Engineer: The site on the bacterial repressor NsrR mixes exposed hydrophobic side chains with charged and polar ones, across helices and loops. How does a nanobody cover the greasy parts while satisfying the polar groups beside them?

Target sequence: MQLTQFTDYSLRVLIFLACKKGSSSSIDEISRNYNLSINHLRKVIHKLGQLGYIETSRGKGGGIKLAECPQKINLGVVIRQLEPHFDLVECFTNAKPGCKIAAACRLKGVLAEALNSFLAVFDGYHLADVLGGQQEELVQLFGFSLS

Starting nanobody: EVQLVESGGGLVQPGGSLRLSCAASGRIDDDYLVAWFRQAPGQEREFVAGILSKNRVTLYADSVRGRFTNSRDNSKNTLYLQMNSLRAEDTAVYYCAASNIDYFSLDNVEKYMDYWGQGTLVTVSS

Modelled complex:
Amino acid sequence: MQLTQFTDYSLRVLIFLACKKGSSSSIDEISRNYNLSINHLRKVIHKLGQLGYIETSRGKGGGIKLAECPQKINLGVVIRQLEPHFDLVECFTNAKPGCKIAAACRLKGVLAEALNSFLAVFDGYHLADVLGGQQEELVQLFGFSLS
Amino acid sequence: EVQLVESGGGLVQPGGSLRLSCAASGRIDDDYLVAWFRQAPGQEREFVAGILSKNRVTLYADSVRGRFTNSRDNSKNTLYLQMNSLRAEDTAVYYCAASNIDYFSLDNVEKYMDYWGQGTLVTVSS
């Protein structure tokens, strides 16, 4: 199982902006700090704006900033908004009838329990929890662009 | 087996409020996702709001964020949807649904719903 690259980039953008403590950032600054394509970041930023997690403004003095308190951004909510699905096997998709006898498909039940447990972990964390006591260390790592 | 019964629908003016209720019969514990969907005439059914009570996770469609509040009374086995600042585009049949799956995305949550209510009509009109 692998989260999409889009979700990974989205989480990285949220972490970066949370460390800015409400200050604006440019797409170039984010691109440099994570060594990520500007084209991918544009799509990520657009989606995060639609979801209400970031604000963007155009023109001089514009930029990208966090629009919600990191303590209110639940990671389980975020990944459910960004991932298209969590299907591990064909019988989850309904696109291919891989398991015709659903009552006899014990393996599907085990995989479902594993997936529920995976998501339950993210449900227990907010963006602020990822930063924890490490926010100053993260600011130093990102702030090197000032020197 | 679980049965879900919605109530509280009706006619309301734009800017008004309604509270929908979904009463569950049968066993629905904190491990269940309980959610509201709606279907406007000629439209596909869409997700509105959901609660995973075990983890205190609430989810909202972008179109209702900030206006609707989802809550659950586990002692009465009842789900509520408080709808404020109602608009004409909120006119729809509202459905309550439940599932014991939490590995859904908002893009595919509907296909994981095991139990559905009959629906309650909300009309927002002057």

Analyst: The structures and binding effects here are all model predictions, and none is an experimental finding. Numbering is sequential along each chain, with no antibody scheme. The starting design, our initial running best, binds mainly through CDR3, with help from CDR2 and framework R65.

Engineer: Take F104→Y with L106→Y in CDR3. Both original residues rest against target R80, and L106 also shares a backbone hydrogen bond with it.

Analyst: The pair is predicted to be severely damaging, and the model cannot place the binder reliably. An added hydroxyl and a bulkier ring may crowd R80, though either mutation could be responsible.

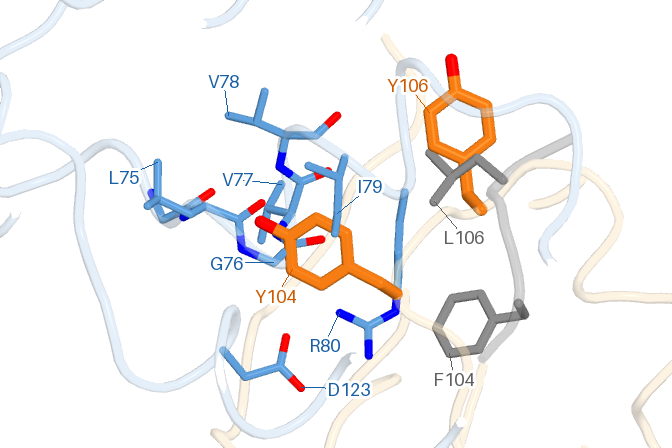
F104→Y and L106→Y overlaid on the earlier pose near target V77 and R80, with old side chains gray, new ones orange and target residues blue. Here and below, any dashes link polar atoms that lie close in one sampled model; some don't hold up in repeat predictions, and the text doesn't count them.

Engineer: What about Y103→Q with Y112→H? Binder Y103 lies against target F92, A112, L115 and N116, while binder Y112 hydrogen-bonds to target D87.

Analyst: That design comes out far behind in the prediction, with no dependable pose. Glutamine offers less surface to a largely hydrophobic patch, and the shorter histidine may not reach D87.

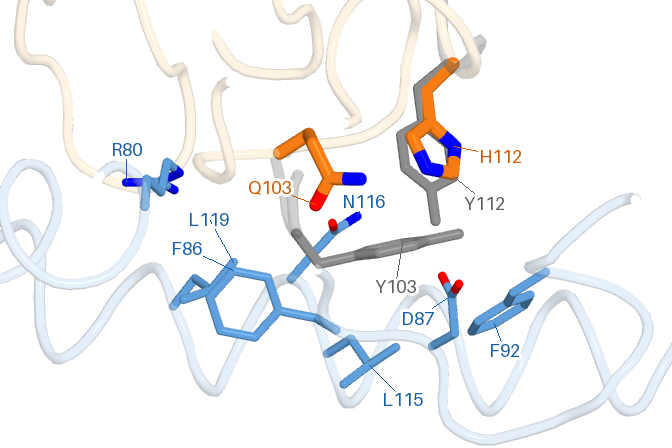
Y103→Q and Y112→H overlaid on the earlier pose, with target D87, F92, L115 and N116.

Engineer: Suppose Y103→H goes onto that patch, together with S105→W. The serine hydrogen-bonds to the backbone of target E83 and P84.

Analyst: It is a large predicted loss, and the binding geometry becomes uncertain. Histidine is smaller and more polar than tyrosine, and tryptophan probably cannot fit where a small hydroxyl meets the target's backbone.

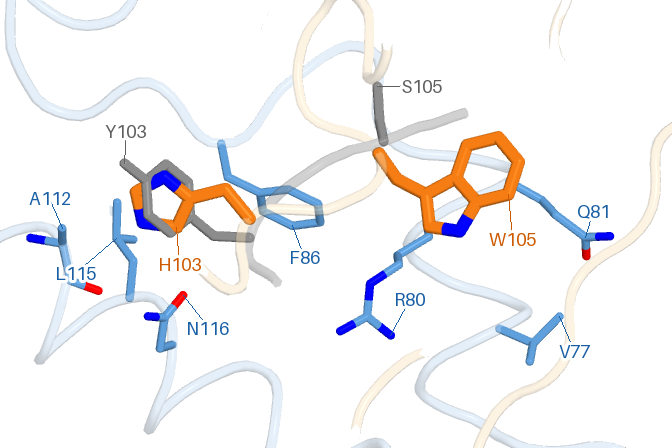
Y103→H and S105→W overlaid on the earlier pose, with target R80, F86, L115 and N116.

Engineer: How does L106→S fare with N108→E? The leucine sits on target R80 and the asparagine on target H85.

Analyst: Predicted binding is much weaker, and no convincing complex emerges. Serine gives up hydrophobic surface, while glutamate may bring negative charge too near target D87.

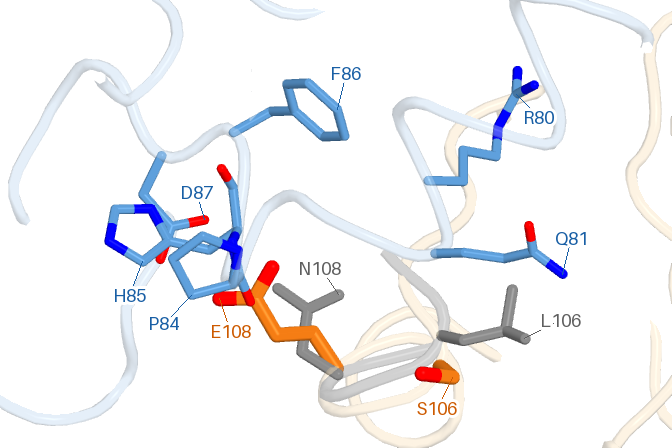
L106→S and N108→E overlaid on the earlier pose, with target R80, H85 and D87.

Engineer: Consider T58→I in CDR2 and I101→Y in CDR3. The old residues only graze target V77 and N116, respectively.

Analyst: This design comes out behind in the prediction. I58 remains marginal, and Y101 gains contact with target A112, but binder D102 stops packing against target N116. The new ring may nudge the loop, costing more than it adds.

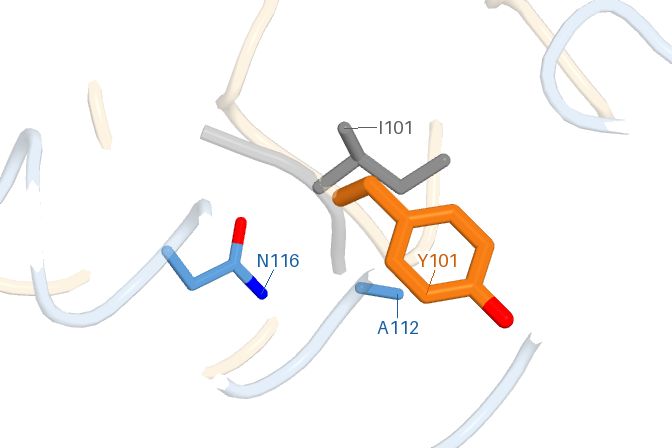
I101→Y with target A112 and N116.

Engineer: And D102→S with F104→K? Binder D102 leans on target N116 and hydrogen-bonds through its backbone to both N116 and R80. F104 covers R80.

Analyst: The design is far less likely to bind, by the model, which finds no trustworthy placement. Lysine replaces an aromatic ring with positive charge beside an arginine. That is a plausible cause, although the serine's effect isn't separated from it.

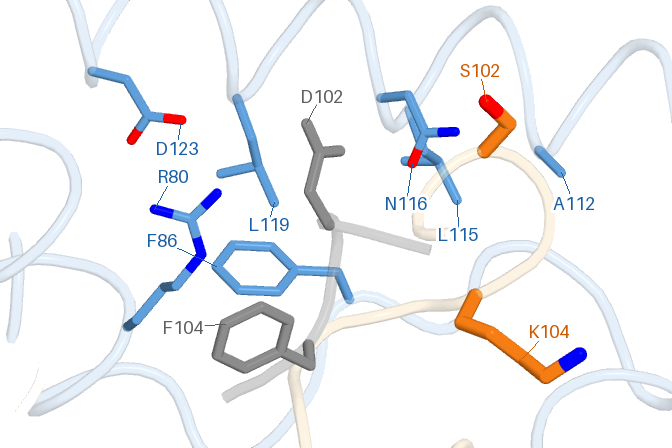
D102→S and F104→K overlaid on the earlier pose, with target R80, N116 and D123.

Engineer: What happens with L106→D and Y112→W, at the contacts with target R80 and D87 respectively?

Analyst: The predicted loss is large, and the pose is unresolved. Aspartate might seem a partner for arginine, but it removes leucine's packing surface. Tryptophan also lacks the hydroxyl that tyrosine can offer D87.

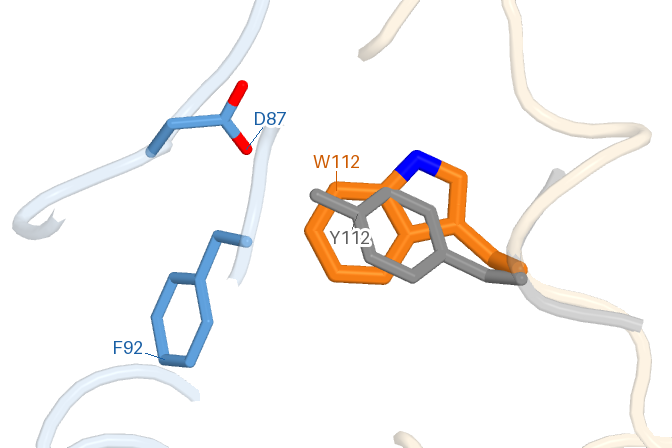
Y112→W overlaid on the earlier pose, with target D87 and F92.

Engineer: Take L59→W with S105→Y. CDR2's L59 nestles against target V77 and R80, and S105 bonds to the target's loop backbone.

Analyst: These mutations are predicted to be heavily damaging, leaving no credible docking arrangement. Both add considerable bulk at existing contacts, so crowding is a reasonable guess.

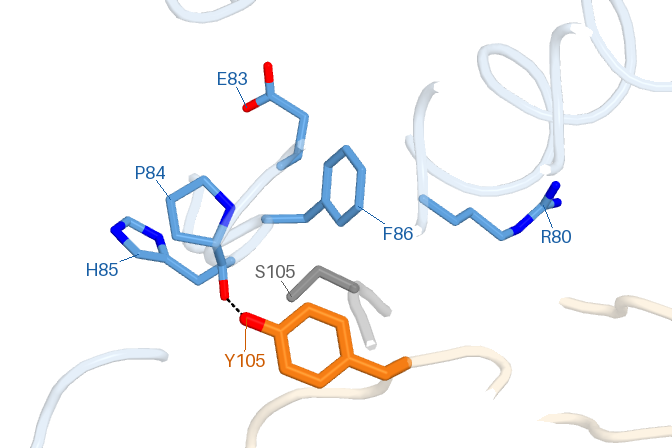
S105→Y with target R80, E83, P84 and H85.

Engineer: What about N100→K with I101→V? Both CDR3 residues only brush target N116.

Analyst: This design comes out ahead in the prediction and becomes the running best, so both mutations carry forward. The new residues still scarcely reach N116, and the contacts don't explain the gain. An effect on loop shape is possible.

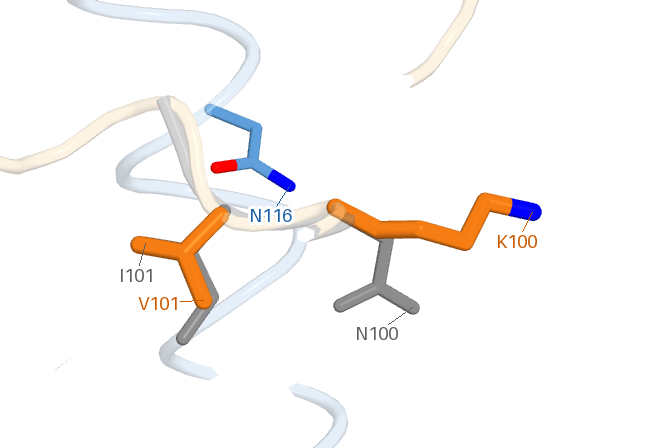
N100→K and I101→V with target N116.

Engineer: On that background, consider L52→W and Y112→L. CDR2's L52 has only glancing contact with target R80 and D123, and Y112 bonds to target D87.

Analyst: Predicted binding is far weaker, with no reliable pose. The leucine side chain cannot hydrogen-bond to D87, and tryptophan may be too large for position 52.

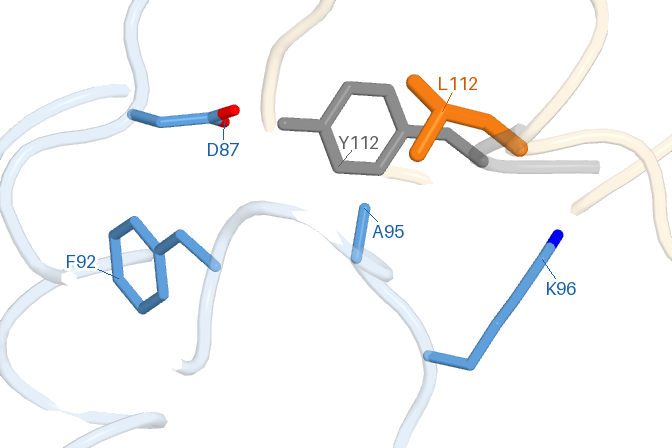
Y112→L with target D87 and F92.

Engineer: How about S105→D and D107→M? Binder S105 meets the backbone of target E83 and P84, and binder D107 rests on P84.

Analyst: The pair falls far behind in the prediction, and its placement is uncertain. Aspartate cannot donate a hydrogen bond to a backbone carbonyl as serine can, and it brings negative charge near E83. The methionine's share is unknown.

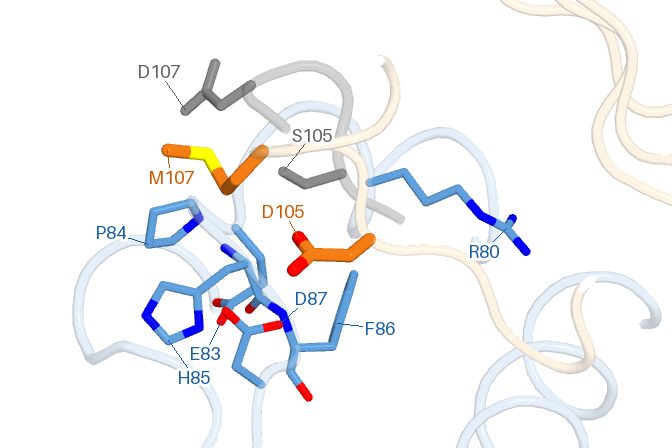
S105→D and D107→M overlaid on the earlier pose, with target E83, P84 and H85.

Engineer: Take Y103→P with L106→V. The tyrosine covers the patch around target L115, and the leucine now touches target Q81 as well as R80.

Analyst: That is a severe predicted loss, and the model settles on no firm pose. Proline removes the aromatic ring and constrains the backbone, while valine shortens the side chain's reach. Either could unseat CDR3.

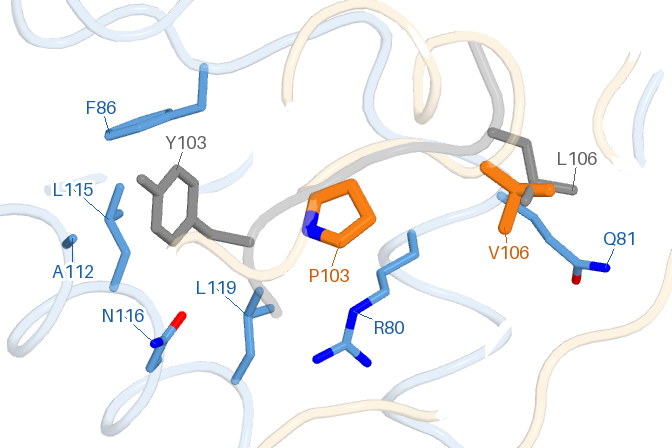
Y103→P and L106→V with target R80, Q81, L115 and N116.

Engineer: What about D31→L and V34→M in CDR1? Neither original residue keeps steady contact with the target.

Analyst: The pair is predicted to be advantageous, and both mutations stay in the new running best. They still make no lasting contact themselves. However, binder Y32 now packs against target N116, and binder V57 against target N74, which suggests an indirect adjustment of the loops. Binder D102 also ends up near target D123, putting two negative charges close together.

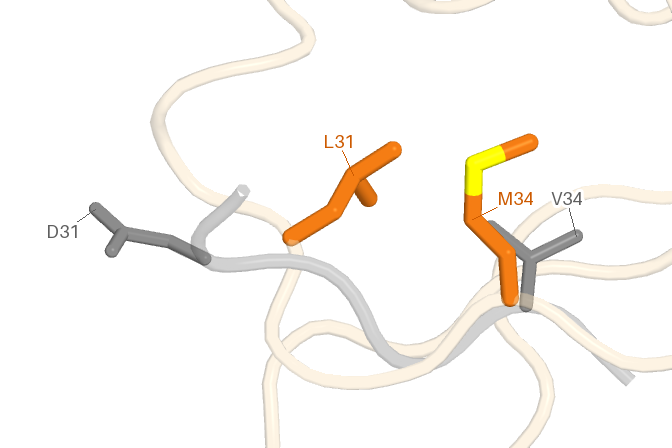
D31→L and V34→M, with no target residue close enough to be drawn.

Engineer: Suppose D102→I is paired with F104→E. D102 has its backbone bonds to target R80 and N116 and sits near D123, while F104 lies on R80.

Analyst: This design is much less likely to bind, by the model, and yields no dependable complex. Isoleucine removes the like-charge pairing, but its branching near the backbone may fit poorly. Glutamate could be a poor substitute for the ring on R80 despite its complementary charge.

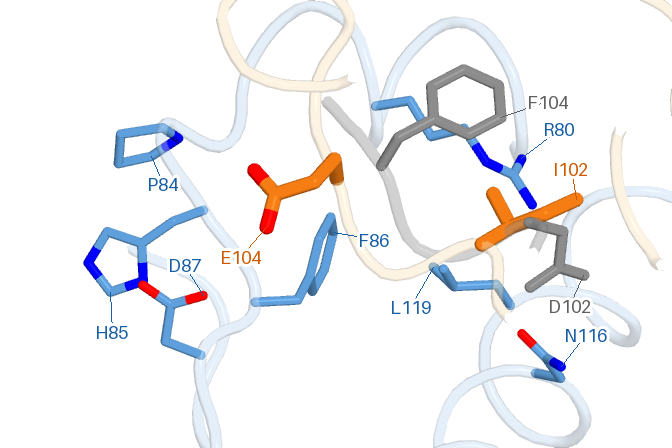
D102→I and F104→E with target R80, N116 and L119.

Engineer: And Y103→F with N108→R? In the running best, Y103 contacts target A112, L115, N116 and L119, while N108 just skims target P84 and H85.

Analyst: It comes out far behind in the prediction. Yet F103 keeps those contacts and adds target F86 and F92, and R108 packs on H85 and forms a salt bridge with target D87. Binder D102 gains a salt bridge to target R80 too. Meanwhile, binder R65 loses its backbone bond to target Q50 and its packing on L51, and binder D107 leaves target P84. Local gains may shift the nanobody at the expense of contacts elsewhere.

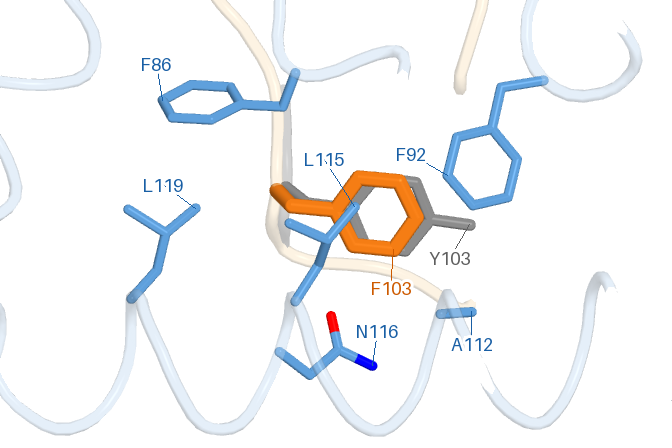
Y103→F with target F86, F92, A112, L115, N116 and L119.

Engineer: Consider T58→E with D102→L. T58 hardly reaches target V77, and D102 still bonds to target R80 and N116, with its charge near D123.

Analyst: Predicted binding is stronger, and both mutations enter the running best. E58 stays marginal. L102 keeps the backbone bonds and the N116 packing, adds target A120, and removes the charge beside D123. Binder L52 now packs on D123, binder N55 bonds to its backbone, and F104 gains a backbone bond to R80. Three packing contacts go: binder Y32 with target N116, V57 with D123, and S105 with P84.

Charge relief and better packing are plausible reasons, though E58 may contribute. Since position 102 can change, the earlier losses involving it may owe more to replacing F104.

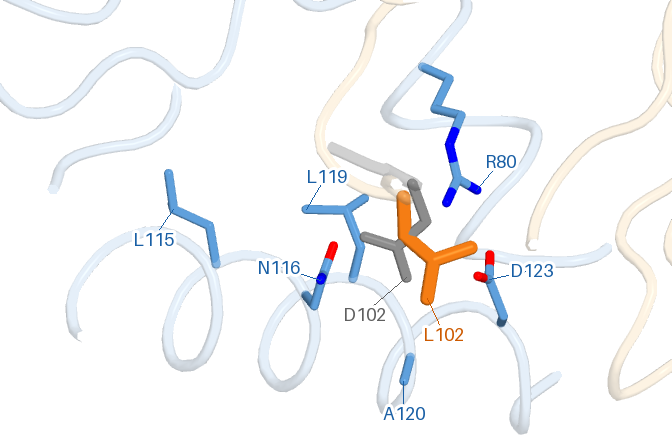
D102→L with target R80, N116, A120 and D123.

Engineer: Which design is best overall?

Analyst: The one combining D31→L, V34→M, T58→E, N100→K, I101→V and D102→L. It comes out far ahead of the start in the prediction, with a confidently modelled interface.

Final nanobody: EVQLVESGGGLVQPGGSLRLSCAASGRIDDLYLMAWFRQAPGQEREFVAGILSKNRVELYADSVRGRFTNSRDNSKNTLYLQMNSLRAEDTAVYYCAASKVLYFSLDNVEKYMDYWGQGTLVTVSS

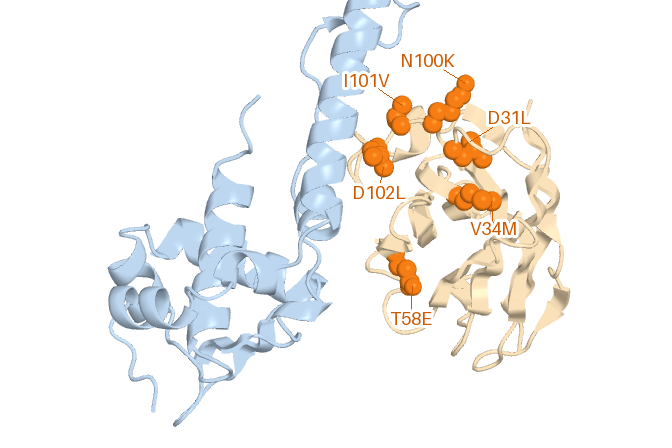
The whole final complex, with the target pale blue, the binder pale orange and side chains that differ from the start as orange spheres.

Engineer: So what does this target want from a binder?

Analyst: The predictions favor a CDR3 that hydrogen-bonds through its backbone to target R80 and N116. Around those bonds, they favor leucine at binder position 102 against target A120, tyrosine at 103 over target L115 and L119, and hydrophobic F104 and L106 by R80. The target's loop suits small, polar side chains, with binder S105 bonding to its backbone and D107 and N108 resting on it. Binder K111 and Y112 supply a salt bridge and a hydrogen bond to target D87.

Outside CDR3, binder L59 covers target V77 and R80, L52 and N55 meet target D123, and R65 holds the backbone of target Q50 and L51.

Because the mutations come in pairs, individual preferences remain inferences. Still, the predictions argue against replacing binder residues 103 to 106 or Y112, adding bulk at established contacts, or leaving an acidic side chain near target D123. They favor keeping that core and varying the residues around it.